# Designing a minibinder for a winged helix-turn-helix regulator

The target is a winged helix-turn-helix transcriptional regulator from Actinomycetota, possibly one domain of a larger protein.

Target sequence: MPVQHSASLAVPAAQPRGDQCPIDRTLGVVGSRPALLLLREAFYGARRFDDLARGVGVSDAVAAQRLKELVAAGVLEKEPYQEPGQRTRHEYVLTEAGHELLPVVLGLLAWGERHAAGARTSITASHADCGAPVEPVLMCAEGHRVAEDDVLVTAARRQPARQSAR

Its site includes helical residues such as Phe49, Ala64 and Lys68, strand residues such as Lys78 and Arg89, and loop residues such as Ser59 and Arg87. An 82-residue minibinder meets it mainly through binder helices 1 and 3.

Starting binder: QTPEMRAENRAVMGEQIAEFEENIAFLSENGVDVSDLEAMLARIQAIYNESPDGAESKGDFLDFQDESDALEEAVEAAKAAQ

Modelled complex:
Amino acid sequence: MPVQHSASLAVPAAQPRGDQCPIDRTLGVVGSRPALLLLREAFYGARRFDDLARGVGVSDAVAAQRLKELVAAGVLEKEPYQEPGQRTRHEYVLTEAGHELLPVVLGLLAWGERHAAGARTSITASHADCGAPVEPVLMCAEGHRVAEDDVLVTAARRQPARQSAR
Amino acid sequence: QTPEMRAENRAVMGEQIAEFEENIAFLSENGVDVSDLEAMLARIQAIYNESPDGAESKGDFLDFQDESDALEEAVEAAKAAQ
């Protein structure tokens, strides 16, 4: 059953919905293949540049640029480390905002396992305590599990844009 | 890394150096003492020149990125002090 749409939502859109859409702005941060795969590697526990880059399989220049963008957007932050006799280097650590992207990454994993041509299950996500598979689900703010046909999409009243640096 | 990836690394590094040269020239034209910035760029250039076929080791690439991040920060600070 499809998502519900209120009368306030233009369906179909009469024009582009604009670049202030939160989905669009999020894609500006993580909407490239290397960026999402670097985020995946961070969730899998990679912290150092060479481990992150190797897990994705892109050039060092591509990895460096995407990591810089993820840091600038507040998804990752750099933490210094230094091994004895070595130059100070940096590790990349998920921020609180970065951790909030886990359901997106797990959503991609779950969808790919079921639907993506050529996908193979080699890494799984499970509840550490009971062992059951973890999948993202829709929950409303009141704690109800929400089916797709119980989702209502509405055009919202205009609100001030979010301030940077929050 | 593949030969294509190493060539990409070197092309990107060259573009970063060119951008720094432009920023430093702009600051110098506006009366900023850029001598510290020029010294930082010289170190970056030296790393780049020592790896003519791209970054031959991970350490060389990381050194280049670390020095470039420091120079970028210093350039931005000099711009803000204008």

All structures and binding effects here are computed, not measured, and could be mistaken. Each variant is compared with the working design, the best so far.

## Gln1→Leu + Asn9→Ser + Lys58→Tyr + Phe61→Met

True or false: these swaps would boost affinity. False; predicted affinity goes down. No reliable pose emerges, so blame cannot be assigned. Originally, binder Gln1, Asn9 and Lys58 make polar contacts with target Asp60, and binder Phe61 rests against target Phe49.

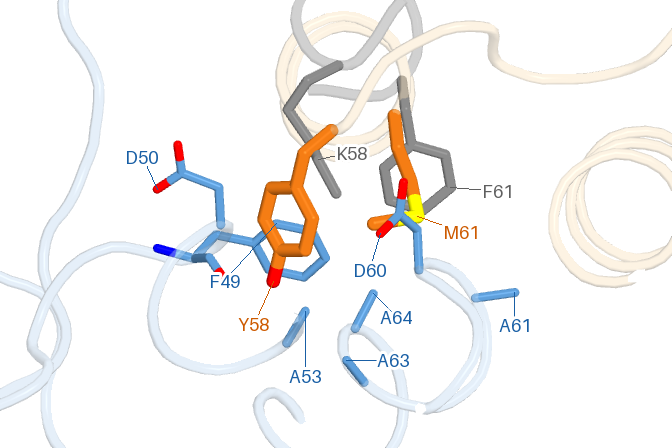
Lys58→Tyr + Phe61→Met, overlaid on the earlier pose near target Phe49, Asp50 and Asp60, with old side chains gray, new ones orange and target residues blue. Dashes in these pictures mark polar contacts in a single prediction; the text follows the consensus of the predictions, so the two can differ.

## Gln65→Met

Would this swap help or hurt the interaction? Help, by prediction. On helix 3, glutamine touches target Ala64, while methionine also reaches target Phe49. A flexible nonpolar chain probably suits this hydrophobic patch better than an amide. Met65 joins the working design.

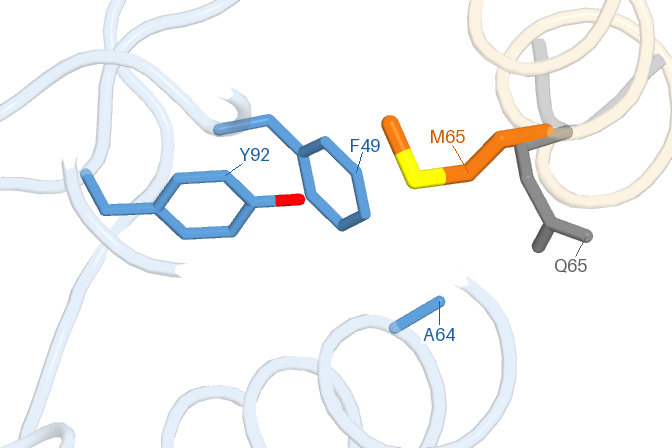
Gln65→Met with target Phe49, Ala64 and Tyr92.

## Ala11→Arg

After this swap, how well does the binder bind? Probably about as well as before. Neither side chain at this helix 1 position keeps contact with the target, and Ala11 stays.

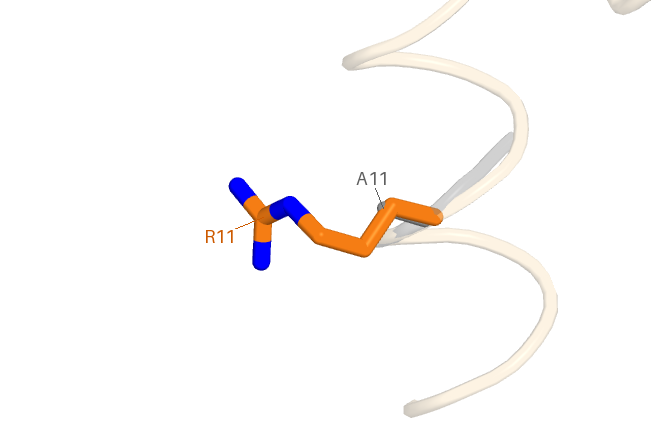
Ala11→Arg, with no target residue close enough to draw.

## Glu67→Asp

Does this swap strengthen binding? Yes, binding is predicted to strengthen. Both acids form a salt bridge from helix 3 to target Arg87, while binder Gln1 loses some contact with target Asp60. The contacts don't explain the gain, though a shorter acid may cost less flexibility to hold in place. Asp67 is kept.

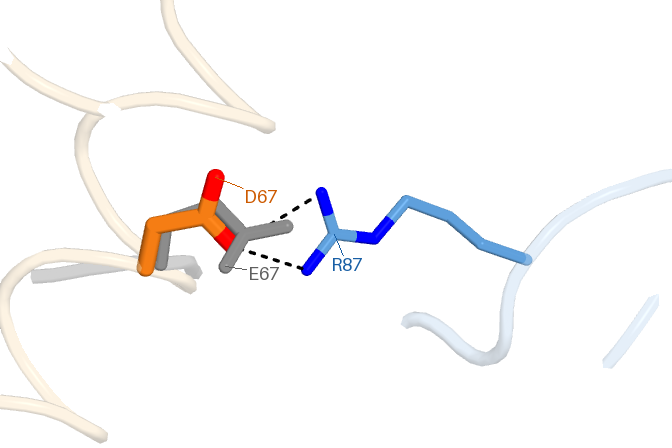
Glu67→Asp with target Arg87.

## Lys58→Gln

Predict the consequence for target engagement. Probably no change. Lysine on helix 3 now only leans against target Asp50. Glutamine does likewise and adds a hydrogen bond, apparently worth little. Lys58 stays.

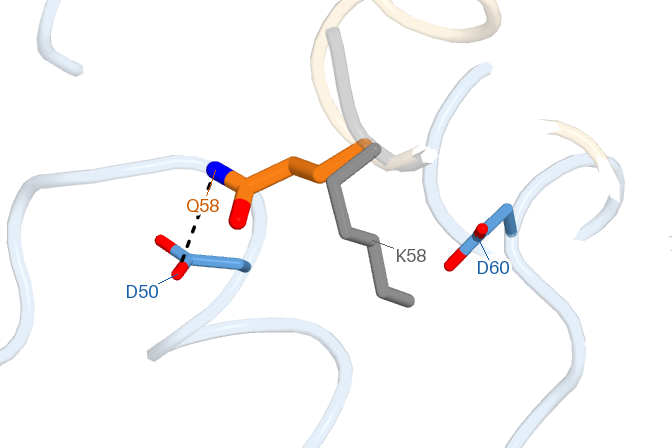
Lys58→Gln with target Asp50 and Asp60.

## Asp66→His

True or false: this swap would boost affinity. False; predicted affinity falls sharply. Aspartate on helix 3 pairs with target Arg89, whereas histidine merely grazes target Arg87, Thr88 and His90. A mostly neutral ring cannot replace that salt bridge, which likely explains the drop.

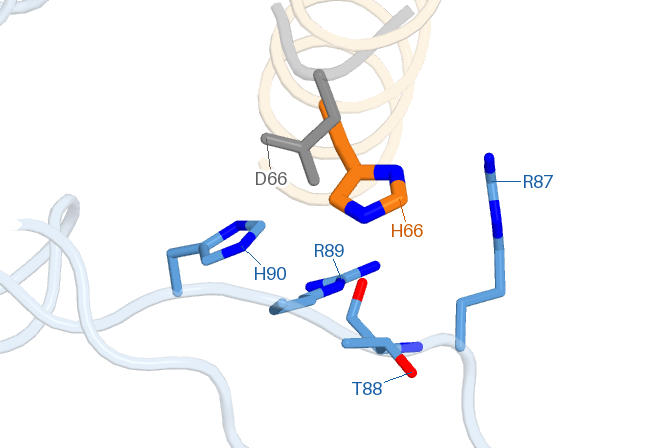
Asp66→His with target Arg87, Thr88, Arg89 and His90.

## Phe61→Met

Would this swap help or hurt? Neither, really, in the prediction. Phenylalanine on helix 3 touches target Phe49, Asp60 and Ala64; methionine retains only Asp60. The contacts leave this tolerance unexplained. Phe61 stays.

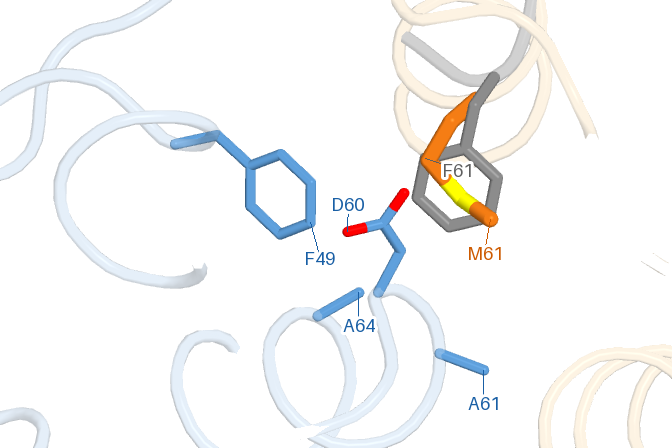
Phe61→Met with target Phe49, Asp60, Ala61 and Ala64.

## Ser51→Asn + Glu56→Pro + Asp60→Glu + Glu72→Asp

After these swaps, how well does the binder bind? Probably better than before. Binder positions 51 and 56, in a loop, and 60, on helix 3, make no lasting target contact before or after. Binder Asp72 preserves the salt bridge to target Lys68 and also nestles against it, while helix 1 trades contacts along target Gly57 to Asp60. No swap can be credited alone, and all four enter the working design.

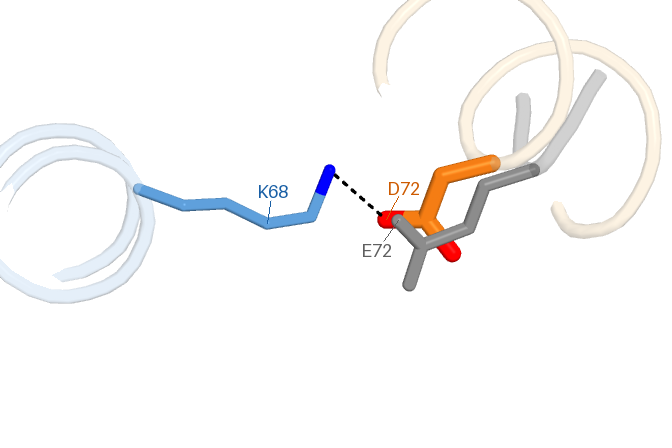
Glu72→Asp with target Lys68.

## Glu8→Leu + Val12→Asn + Leu62→Asp + Asp69→Trp

Do these swaps strengthen binding? No, modelled binding gets much weaker. On helix 1, Leu8 loses the hydrogen bond to target Ser59, while Asn12 still touches target Ala61. On helix 3, Asp62 gives up contact with target Phe49 and Arg89 and puts a negative charge near target Asp50. Trp69 lies against target Lys68, Val71, Lys78 and Tyr92 but forfeits the salt bridges to both lysines. Any of these losses could contribute.

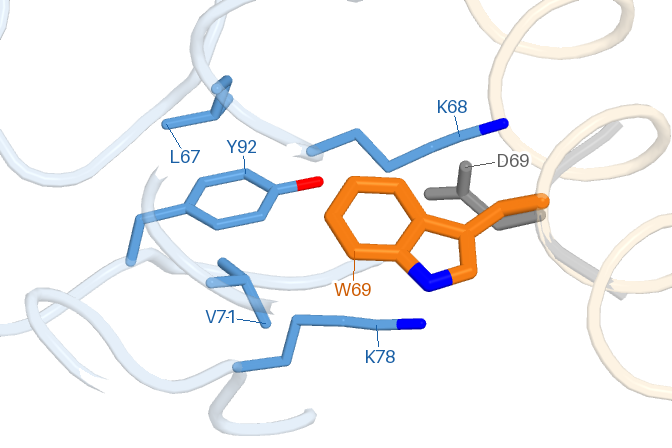
Asp69→Trp with target Lys68, Val71, Lys78 and Tyr92.

## Phe61→Tyr + Met65→Phe

Predict the consequence for target engagement. Probably far weaker engagement. Binder Tyr61 loses contact with target Ala61 and Ala64, although binder Phe65 adds target Tyr92. Helix 1 contacts also shift. The bulkier pair may crowd the hydrophobic patch, but their effects cannot be separated.

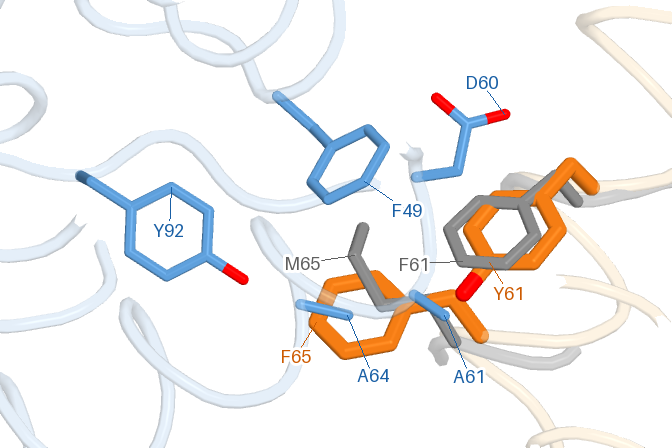
Phe61→Tyr + Met65→Phe with target Phe49, Ala61, Ala64 and Tyr92.

## Glu8→Asp + Val12→Phe + Phe61→Glu + Leu62→Met

True or false: these swaps would boost affinity. False; predicted affinity drops steeply. With no trustworthy pose, explanations are guesses. Binder Glu61 would bring an acid into nonpolar surroundings beside target Asp60, and the shorter binder Asp8 might miss target Ser59.

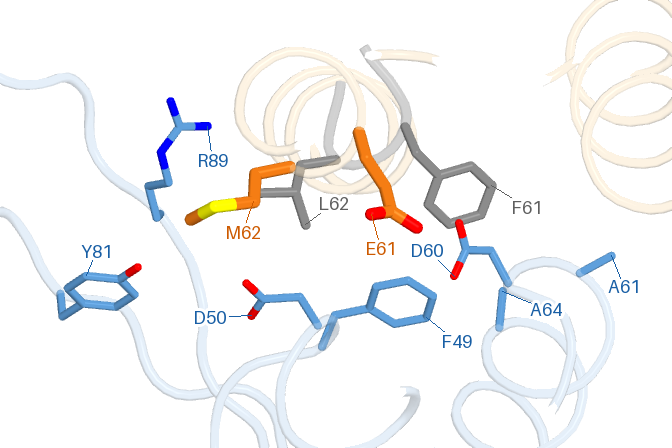
Phe61→Glu + Leu62→Met with target Phe49, Asp50, Asp60 and Arg89.

## Glu8→Asp + Phe61→Trp + Asp63→Gln + Asp69→Asn

Would these swaps help or hurt? Hurt, and badly, in the prediction. The binder's placement becomes uncertain. The swaps neutralize binder Asp63, which pairs with target Arg87 and Arg89, and binder Asp69, which pairs with target Lys68 and Lys78. Lost charge pairing is plausible, but the other swaps could matter too.

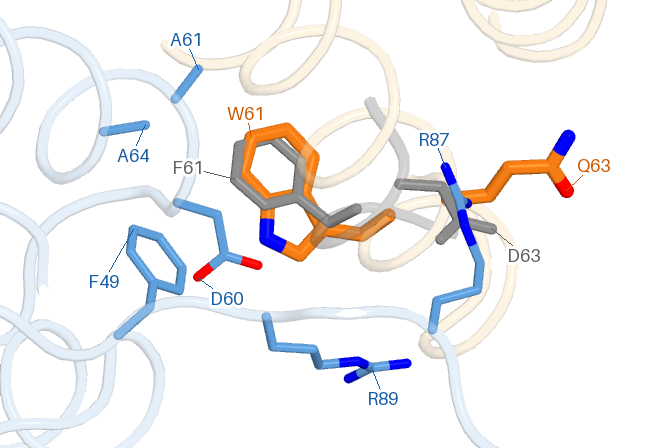
Phe61→Trp + Asp63→Gln with target Phe49, Ala64, Arg87 and Arg89.

## Gln1→Met + Met5→Leu

After these swaps, how well does the binder bind? Probably better than before. The binder's first residue only brushes the target either way. Leu5, on helix 1, keeps contact with target Val58 but not Gly57, and binder Asn9 regains a hydrogen bond to the backbone of target Asp60. The pair may seat helix 1 better, and both are carried forward.

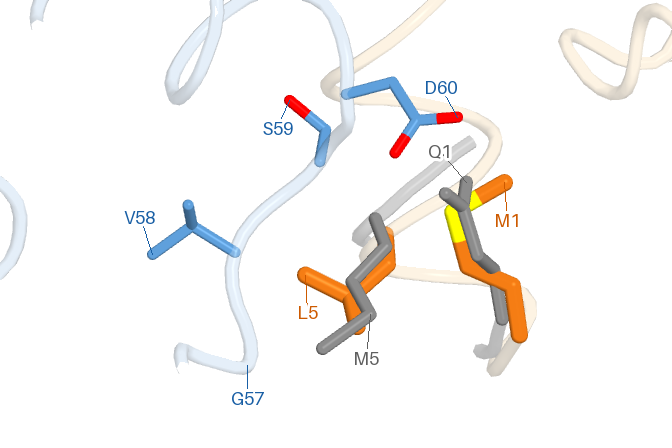
Gln1→Met + Met5→Leu with target Gly57, Val58, Ser59 and Asp60.

## Lys58→Gln + Gly59→Arg + Met65→Ile + Asp67→Lys

Do these swaps strengthen binding? No, predicted binding is far weaker. On helix 3, Gln58 repeats a swap that was neutral alone, Ile65 keeps methionine's partners, and Arg59 just skims target Arg87. Lys67 loses the salt bridge to that arginine, and binder Asp63 and Asp66 lose theirs to target Arg89. Added positive charge facing the arginines is the likely problem.

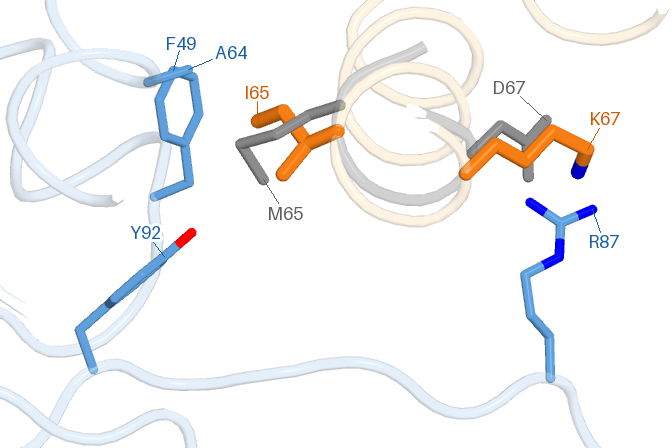
Met65→Ile + Asp67→Lys with target Phe49, Ala64 and Arg87.

## Phe61→Tyr + Leu62→Tyr

Predict the consequence for target engagement. Probably much weaker engagement. Binder Tyr61 loses target Ala61, while binder Tyr62 keeps leucine's partners and adds hydrogen bonds to target Asp50. The contacts hardly explain so large a drop, though both variants containing Tyr61 fare poorly.

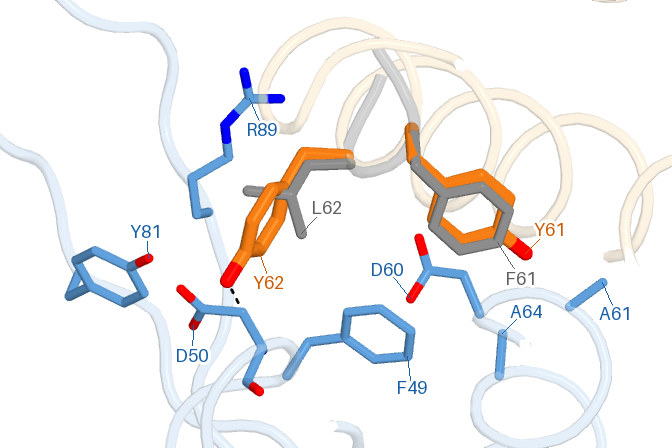
Phe61→Tyr + Leu62→Tyr with target Phe49, Asp50, Ala61 and Arg89.

## Glu8→Tyr

True or false: this swap would boost affinity. False; computed affinity goes far down. Glutamate on helix 1 hydrogen-bonds to the side chain and backbone of target Ser59. Tyrosine keeps only the contact with target Val62, suggesting that those bonds anchor the helix.

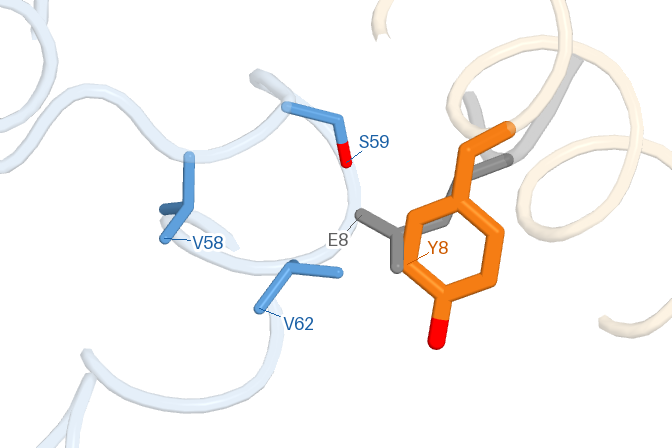
Glu8→Tyr with target Val58, Ser59 and Val62.

## Leu62→Trp

Would this swap help or hurt? Hurt, as modelled. Tryptophan on helix 3 still touches target Arg89 and gains a hydrogen bond to target Asp50, but leaves target Phe49. Leucine's compact nonpolar fit seems worth more than the new bond.

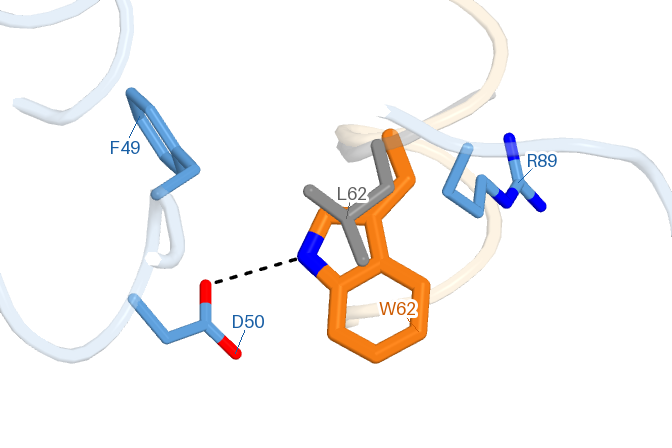
Leu62→Trp with target Phe49, Asp50 and Arg89.

## Asn9→Ala + Met13→Trp + Phe61→Trp + Asp72→His

After these swaps, how well does the binder bind? Probably far less well than before. No dependable pose is found. Binder Ala9 cannot make asparagine's hydrogen bonds to the target backbone, binder His72 removes an acid paired with target Lys68, and the tryptophans add bulk. None is isolated as the cause.

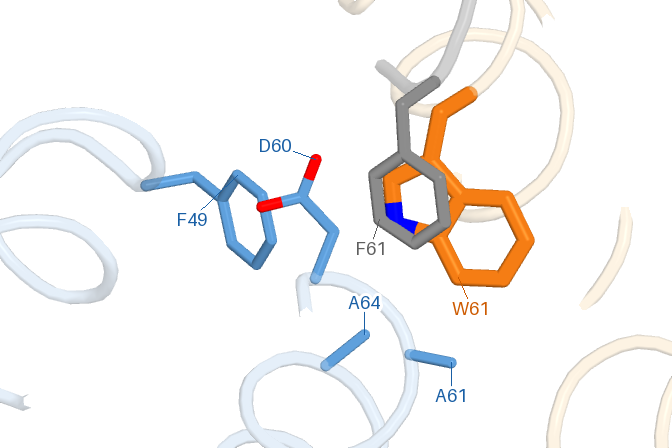
Phe61→Trp with target Phe49, Asp60, Ala61 and Ala64.

## What this target wants

The best design carries Gln1→Met + Met5→Leu + Ser51→Asn + Glu56→Pro + Asp60→Glu + Gln65→Met + Glu67→Asp + Glu72→Asp. It is predicted to bind far better than the starting binder, with a confidently modelled interface.

Final binder: MTPELRAENRAVMGEQIAEFEENIAFLSENGVDVSDLEAMLARIQAIYNENPDGAPSKGEFLDFMDDSDALDEAVEAAKAAQ

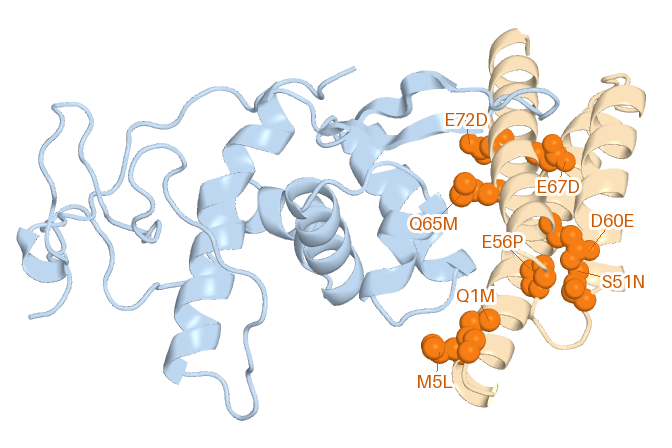
The final complex, with the target pale blue, the binder pale orange and side chains that differ from the start as orange spheres.

The predictions favor acids along binder helix 3: Asp63, Asp66 and Asp67 facing target Arg87 and Arg89, and Asp69 and Asp72 facing target Lys68 and Lys78. Single swaps support positions 66 and 67 most directly.

Around target Phe49 and Ala64, they favor moderately sized nonpolar side chains: binder Leu62, Met65 and Phe61, where methionine is also tolerated. On helix 1, they favor Glu8 hydrogen-bonding to target Ser59. Binder Asn9 bonds to the backbone of target Asp60 and Ala61, flanked by nonpolar binder Leu5 and Val12, though none of these three is tested alone.

The predictions argue against removing the helix 3 acids, adding positive charge near the target's arginines, or replacing binder Glu8. They also disfavor larger rings at binder positions 61, 62 and 65, although only Trp62 is tried by itself. New hydrogen bonds to target Asp50 bring no predicted gain in any variant that makes them.